# Mutations of a minibinder against a DUF4435 domain-containing protein

The target was an archaeal DUF4435 domain-containing protein.

Target sequence: MRQTVYSIVNTARMMCTQYTGTILIVEGSTDARVYGRLVNETECRLIPATGKDKAISALELLENSSFGGVLAIVDADFWRLDGIDSNSSNLLLTDSHDLETMILHSDALDNVLSEFGSAKKIAELGKPIRDILLESGLLVEYLRWLSSPTKDNLSLKFKKLSFHKFVDEQTLRVSIDNLIRELKINSENSTLDENATKLKIMALGGAGHDIWQVCSGHDLVQILSIGLRNIFGNSRGKSVALEVVDGILRVAYGHSHFRLTRLHNSIKDWEKVNPPFRVLHPMHE

Starting binder sequence: SDREYLEQALANLKEMKANAGNNGYAKIWIRLLIFLIEQALEKEDYSDAAELAGFYEKIKAKHS

Computed backbone of the complex, before any changes:
């Protein structure tokens, strides 16, 4: 643990023996692949961390040593919903829950749907595919939030959760009973009170939260992969596996999408306050 | 009585669900509350009736 944070800090220090530009710490390698295409590569170098906590810890250590020109970008997760503020002007958050929700909110989703969806089926649905994805993911996401330490700390495990067990392939409707049952199995938690959990979901959801802050983009991409098989695609003859869809979305996201984001504006504001350090290309403002 | 109130709420929620159209967000919360009320009525367990009534009144206010 401490060595991983320390290796991030040491990498930044070693870079600065030969490099005088901005160091951008991001949450992981997938984030680095996206942000790496969006930043000015002559003025900004990326260091992928192995998670949000390590990115933040490395930033704090560098700040405490008077290291100039360091910025971190991490996923907001539930922080805006929980009222958690950044303790540093050098820590920026994604506009929505995570980078994947920023991508899904953009026209990059429309490009994927144009390539792999059925235009006829999409038109017949009569509502935006984004809305269908968000509605399908909603109950899973409130359970994720309830599981977090800031809420009920239910200690549920969502890694490798089998979405096919509770998401209907034809409608994308979620069975709450199957979802909770699958989470109990996946978490090896036979003692979870299912009715009490449903009541807590109702109570939390009744507050009317911004759904783009609630929903994890990783889950929405799984649901998109399911949806491309039938409800809005015919892709059993095409590979729409999670990894493929996830990769295509990242590639489809570019400067024209990113420049429209609040994160982009926050980076520009950071540059103004931290001369001579740059992150963004001048031509993509 | 709690039973009579919840039976009335259930009937109204089913009507609201039928009239929700393409509002899938509203349908999710309505359907979840229907499940909870149906379970309370089936088991004759009204320990959560006040909380269920509160949820119903919030949904009703949004869709009135």
């Amino acid at each position: 643990m401490r060595q991983t944070v320390y290796s991030i800090v040491n990498t930044a220090r070693m870079m600065c023996t030969q490099y005088t530009g901005t160091i951008l710490i991001v949450e992981g390698s997938t984030d680095a692949r996206v942000y790496g295409r969006l930043v000015n590569e002559t003025e900004c170098r990326l260091i992928p961390a192995t998670g949000k906590d390590k990115a933040i810890s490395a930033l704090e250590l560098l700040e405490n040593s008077s290291f100039g020109g360091v910025l971190a970008i991490v996923d907001a997760d539930f922080w805006r919903l929980d009222g958690i503020d950044s303790n540093s002007s050098n820590l920026l958050l994604t506009d929505s829950h995570d980078l994947e929700t920023m991508i899904l909110h953009s026209d990059a989703l429309d490009n994927v749907l144009s390539e792999f969806g059925s235009a006829k089926k999409i038109a017949e649905l009569g509502k935006p595919i984004r809305d269908i994805l968000l509605e399908s993911g909603l109950l899973v996401e409130y359970l994720r939030w309830l599981s977090s330490p800031t809420k009920d700390n239910l200690s549920l495990k969502f890694k490798k959760l089998s979405f096919h067990k509770f998401v209907d392939e034809q409608t994308l409707r979620v069975s709450i009973d199957n979802l909770i049952r699958e989470l109990k199995i996946n978490s090896e938690n036979s003692t979870l009170d299912e009715n009490a959990t449903k009541l807590k979901i109702m109570a939390l959801g009744g507050a009317g939260h911004d759904i783009w802050q609630v929903c994890s983009g990783h889950d929405l991409v799984q649901i998109l992969s399911i949806g491309l098989r039938n409800i809005f695609g015919n892709s059993r003859g095409k590979s729409v596996a999670l990894e493929v869809v996830d990769g295509i979305l990242r590639v489809a996201y570019g400067h024209s999408h990113f420049r429209l984001t609040r994160l982009h504006n926050s980076i520009k504001d950071w540059e103004k306050v931290n001369p001579p350090f740059r992150v963004l290309h001048p031509m993509h403002e | 009585s709690d039973r009579e109130y919840l039976e009335q709420a259930l009937a109204n929620l089913k009507e609201m669900k039928a009239n929700a159209g393409n509002n899938g967000y509203a349908k999710i919360w309505i359907r979840l509350l229907i499940f909870l009320i149906e379970q309370a009525l089936e088991k004759e367990d009204y320990s959560d009736a006040a909380e269920l009534a509160g949820f119903y009144e919030k949904i009703k206010a949004k869709h009135s």

All structures were modeled, and the changes in binding are estimates drawn from them that no experiment has checked.

## The binder's second helix

The first candidate carried Y25->I, and predicted affinity rose over that of the starting binder. Y25, in the binder's second helix, had rested against target L138 and I211. Isoleucine kept both partners and also reached target E135, although binder L32 lost touch with target I201, and binder L36 with target L199. This largely aliphatic patch apparently had no need of a ring or a hydroxyl, and a compact, branched side chain may have fitted it more closely. The candidate became the parent for further mutations.

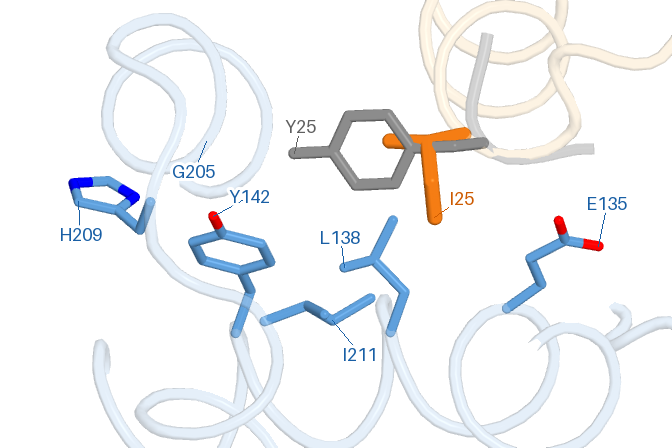
Binder Y25->I, with the old side chain in gray, the new one in orange, and target residues including E135, L138 and I211 in blue. Here and below, any dashes link polar atoms that lie close in one sampled model; the description keeps to bonds found in a majority of the models.

With L36->N, farther along the same helix, predicted binding was greatly reduced. The parent's leucine lay against target K198, whereas asparagine lay against target L199. Binder G24 gained a backbone hydrogen bond to target E135 and binder L33 settled against target M202, but binder W29 lost target L139. The stem of a lysine offers a nonpolar surface, so a short amide placed between K198 and L199 probably gave up water with little in return. L36 was kept.

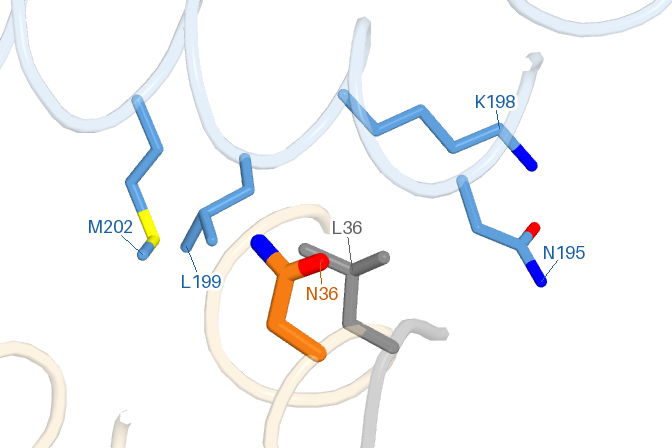
Binder L36->N beside target N195, K198, L199 and M202.

The mutation W29->M lowered predicted affinity. Tryptophan had spread from the second helix across target L138, L139, Y142, I201, M202 and G205, and methionine retained only G205. Nearby, binder L32 and L33 gained contact with target I201 and M202 respectively, while binder I25 lost target E135 and binder I28 lost target L138. Hydrophobic character alone seemed insufficient here, since a thin, flexible chain cannot cover the area of an indole ring. The parent retained W29.

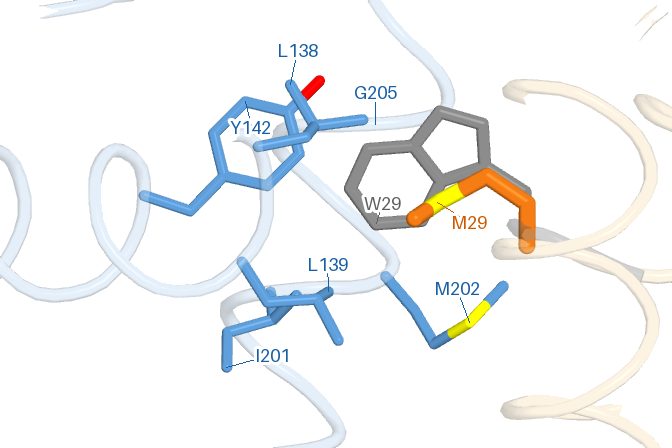
Binder W29->M among target L138, L139, Y142, I201, M202 and G205.

Next came L33->F, for which predicted affinity fell sharply. This second-helix leucine had only grazed target M202. Phenylalanine pressed against it more fully, and binder L36 regained target L199. These added contacts did not explain the loss, though the ring may have been too bulky for the available space. The mutation was dropped.

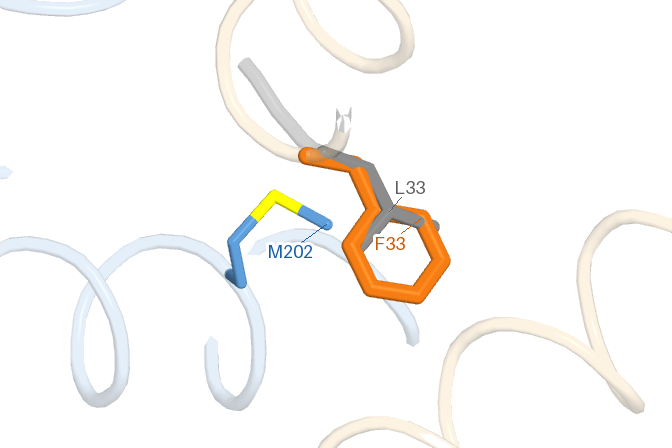
Binder L33->F next to target M202.

## Along the target helix from N195 to A203

In the binder's third helix, F55->E strongly reduced predicted binding. Phenylalanine had covered target L199, M202 and A203, and glutamate still reached M202 and A203. Binder L36 and L52 picked up target L199 and binder L33 met target M202, while binder I25 came away from target E135 and L138. The likely cost was the loss of a broad aromatic face, compounded by a carboxylate set against nonpolar groups. F55 stayed.

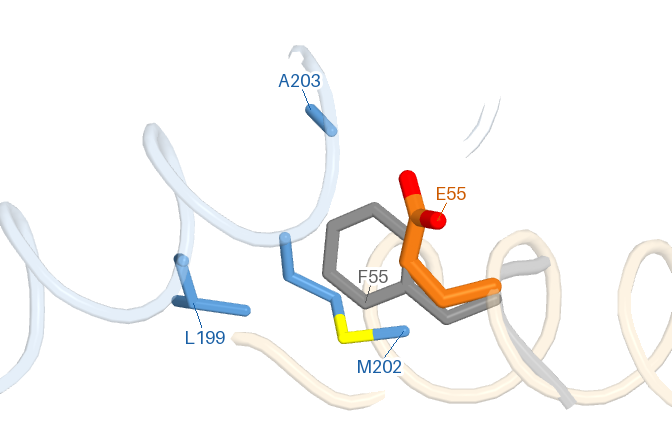
Binder F55->E facing target L199, M202 and A203.

Q39->R, in the second helix, improved predicted binding. Glutamine had made only glancing contact with target N195 and K198. Arginine lay more firmly against N195, and binder L36 recovered its contact with target L199. No salt bridge appeared, so the benefit may have come from a better seating of this part of the helix more than from the positive charge. This candidate became the parent, now carrying I25 and R39.

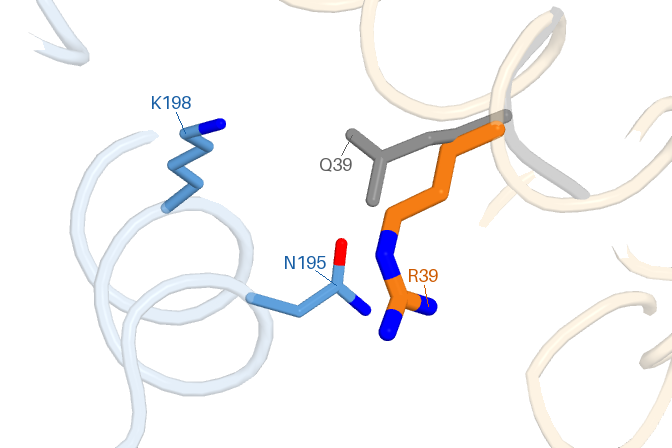
Binder Q39->R near target N195 and K198.

The next candidate combined I25->G in the second helix with E51->Q in the third, and predicted affinity fell steeply. I25 had contacted target E135 and L138, but glycine found no lasting partner. The binder was also modeled in a different placement: where E51 had brushed target L199, Q51 lay against target R37 and hydrogen-bonded to the backbone of target V251 and Y253. Glycine removes a hydrophobic side chain and tends to destabilize helices, which could have loosened the original interface. Neither mutation was tested alone, however, so their shares of the loss were unknown. Both were discarded.

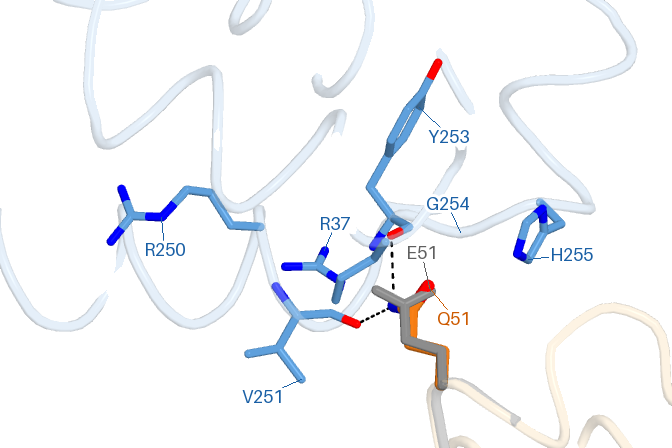
Binder E51->Q, with the old binder laid onto the new pose, near target R37, V251 and Y253.

When the parent received F55->V, predicted binding was much reduced. Valine touched target M202 and A203, as phenylalanine had. Binder L36 gained target M202 and binder E51 gained target L199, but the backbone hydrogen bond from binder N22 to target K127 disappeared. Binder L32 also left target K198, and binder R39 came close to that lysine's like charge. Since both a charged and a small nonpolar replacement had fared poorly, the size and flat shape of the ring probably mattered. The parent was left as it was.

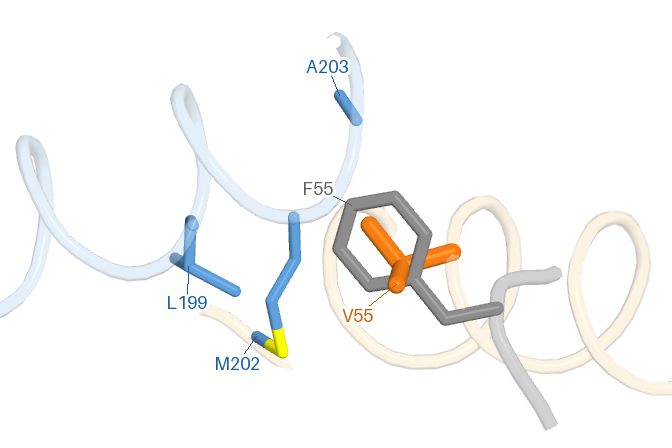
Binder F55->V opposite target L199, M202 and A203.

## Around target L139 and I176

For I28->N, in the second helix, the result was a large fall in predicted affinity. Isoleucine had nestled against target E135, L138 and L139. With asparagine, the binder could not be placed reliably on the target, so there were no new contacts to interpret. A polar amide was presumably a poor match for the target's leucines, and asparagine is also a weak helix former. The mutation was not carried forward.

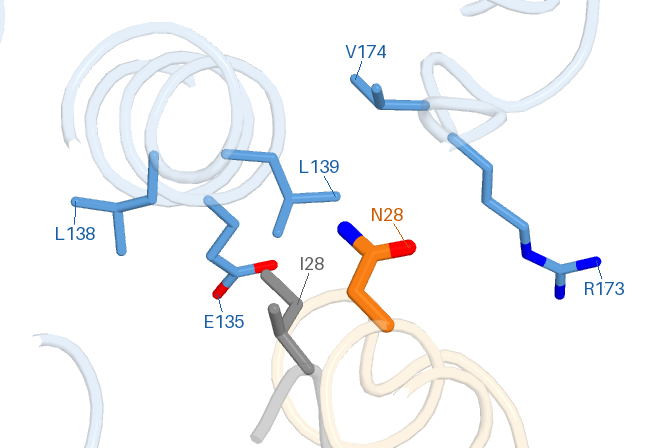
Binder I28->N with target E135, L138, L139, R173 and V174.

I28->V and F35->Q were introduced together in the second helix, and predicted affinity rose. Valine held on to target L138 and L139 while giving up E135. At binder position 35, phenylalanine had leaned on target I176, whereas glutamine formed hydrogen bonds with target D177 and K198. Binder R31 gained contact with target R173, and binder L32 lost target I176. An amide can both donate and accept hydrogen bonds, which plausibly suited a site between an acid and a base, while valine kept position 28 nonpolar. The gain could be assigned only to the pair, and both mutations entered the parent.

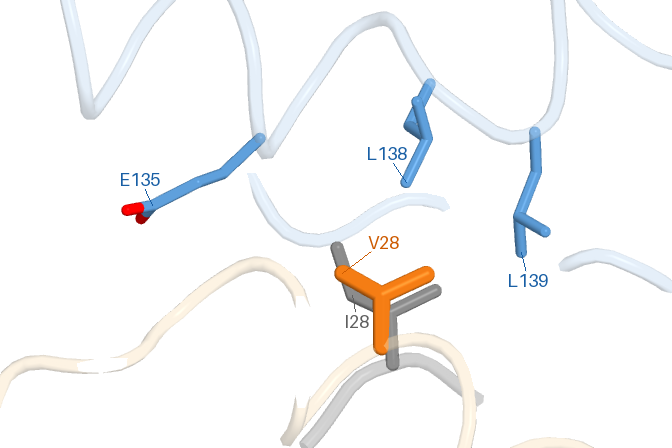
Binder I28->V beside target E135, L138 and L139.

Shortening another second-helix side chain, L32->V, reduced predicted binding. Leucine had sat against target K198 and M202. Valine kept M202 and exchanged K198 for target L139 and I176, and binder Q35 lost its hydrogen bond to target D177. The shorter, beta-branched residue may have shifted the local fit enough to disturb that bond. L32 was retained.

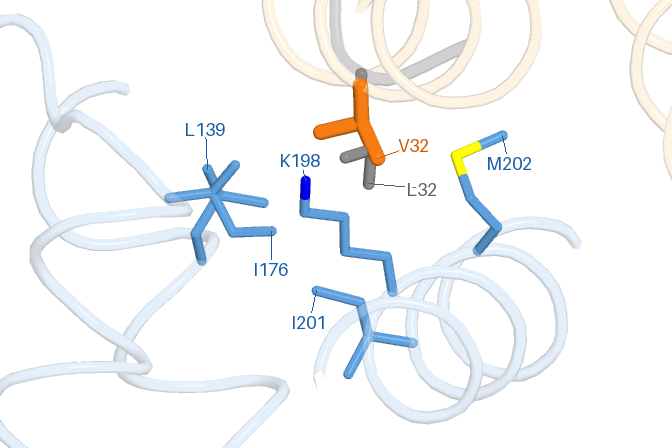
Binder L32->V among target L139, I176, K198, I201 and M202.

## The charged rim

The charge reversal R39->E left predicted binding essentially unchanged. In place of arginine's contact with target N195, glutamate made a salt bridge with target K198, but it also sat near the negative charge of target D177. Binder D48 gained a hydrogen bond to target N195, binder K62 gained another to the backbone of target G206, and binder F55 reached target L199. Meanwhile, target K198 lost its contact with binder L32 and its hydrogen bond with binder Q35. Gains and losses appeared to cancel, and the parent kept R39.

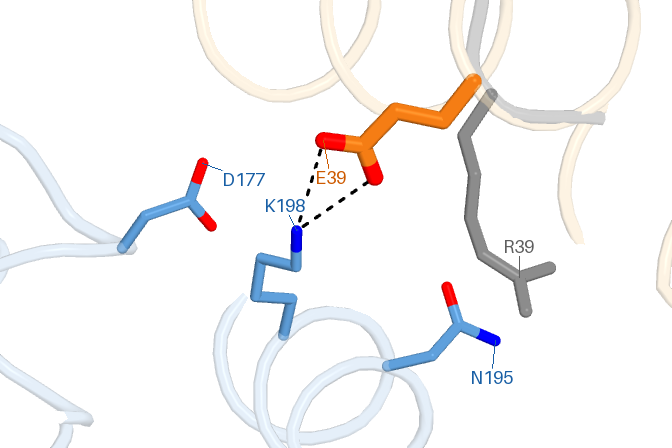
Binder R39->E near target D177, N195 and K198.

Pairing R31->D with R39->Y, both in the second helix, lowered predicted affinity. R31 had lain against target R173 despite their shared positive charge. Aspartate offered the opposite charge but made no persistent contact with the target, perhaps because it was too short. Tyrosine preserved the contact with target N195, and binder L36 and I59 both gained target M202. Arginines can stack against one another, so losing that contact may have mattered, but an effect of the tyrosine could not be excluded. Neither mutation was kept.

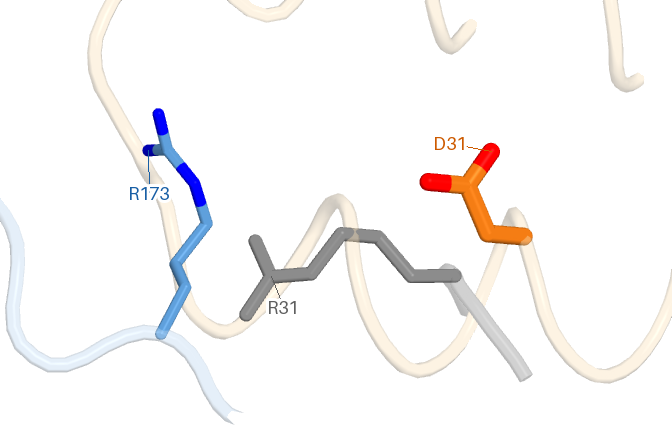
Binder R31->D opposite target R173.

After E51->R, in the third helix, predicted affinity dropped far below the parent's. Glutamate had only skimmed target L199 and A203, yet the arginine variant yielded no dependable model of the complex. Such light contacts did not account for so large an effect. Repulsion from nearby target lysines and a disturbed charge balance within the binder were both possible. E51 remained.

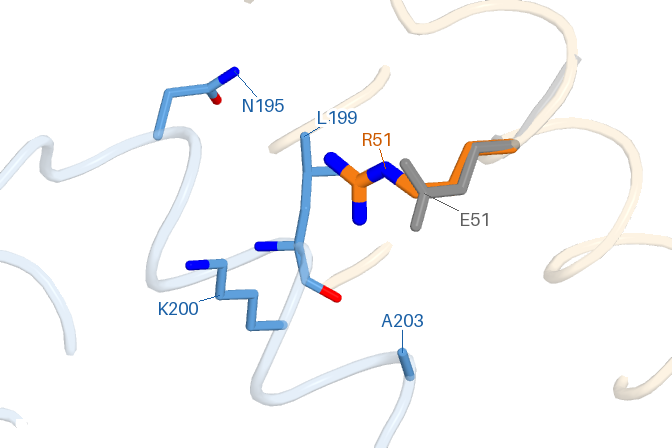
Binder E51->R, with the variant laid onto the parent's pose, near target N195, L199, K200 and A203.

With R39->K, predicted binding was about the same as the parent's. Lysine kept the positive charge but touched target N195 more lightly than arginine had, and binder F55 gained target L199. Together with the glutamate result, this suggested that position 39 accepted a flexible side chain of either charge. The parent was not replaced.

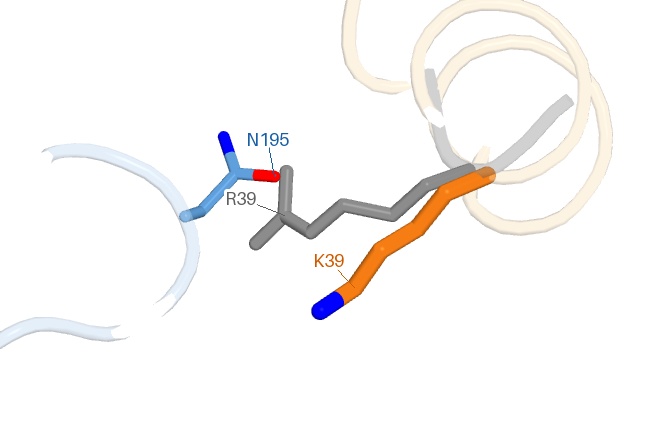
Binder R39->K next to target N195.

## The interface as a whole

The best design overall carried Y25->I, I28->V, F35->Q and Q39->R. Its predicted binding was greatly improved over the starting binder's, and its interface was modeled with confidence.

Final binder sequence: SDREYLEQALANLKEMKANAGNNGIAKVWIRLLIQLIERALEKEDYSDAAELAGFYEKIKAKHS

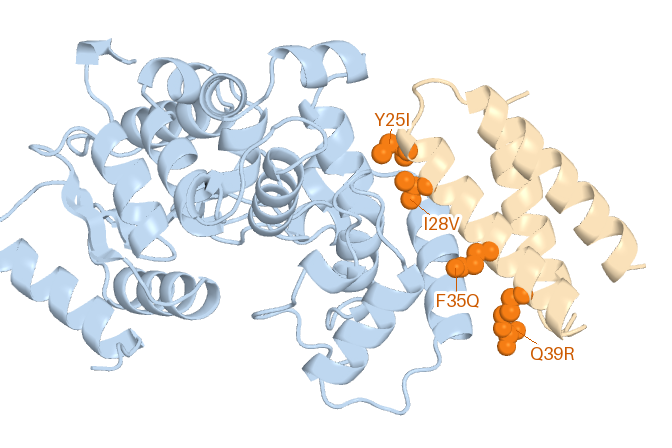
The final complex, with the target in pale blue, the binder in pale orange, and the side chains that differ from the start as orange spheres.

The predictions favored a binder that laid a nonpolar helical face across target L138, L139 and M202. Binder W29 supplied the broad ring at its center, and binder F55 added another from the third helix over target M202 and A203. Around them, the preferred binder side chains were aliphatic: isoleucine at 25, a branched nonpolar residue at 28, and leucine at 32, 33 and 36.

At the rim, the favored design was polar. Binder Q35, tested only alongside V28, bridged target D177 and K198, binder N22 made a backbone hydrogen bond to target K127, and binder R31 lay against target R173. Arginine, lysine and glutamate served about equally at binder position 39.

On the binder, the predictions argued against shrinking W29, L32 or F55, enlarging L33 to phenylalanine, placing polar groups at 28, 36 or 55, and putting arginine at 51. They also disfavored G25 paired with Q51, and D31 paired with Y39.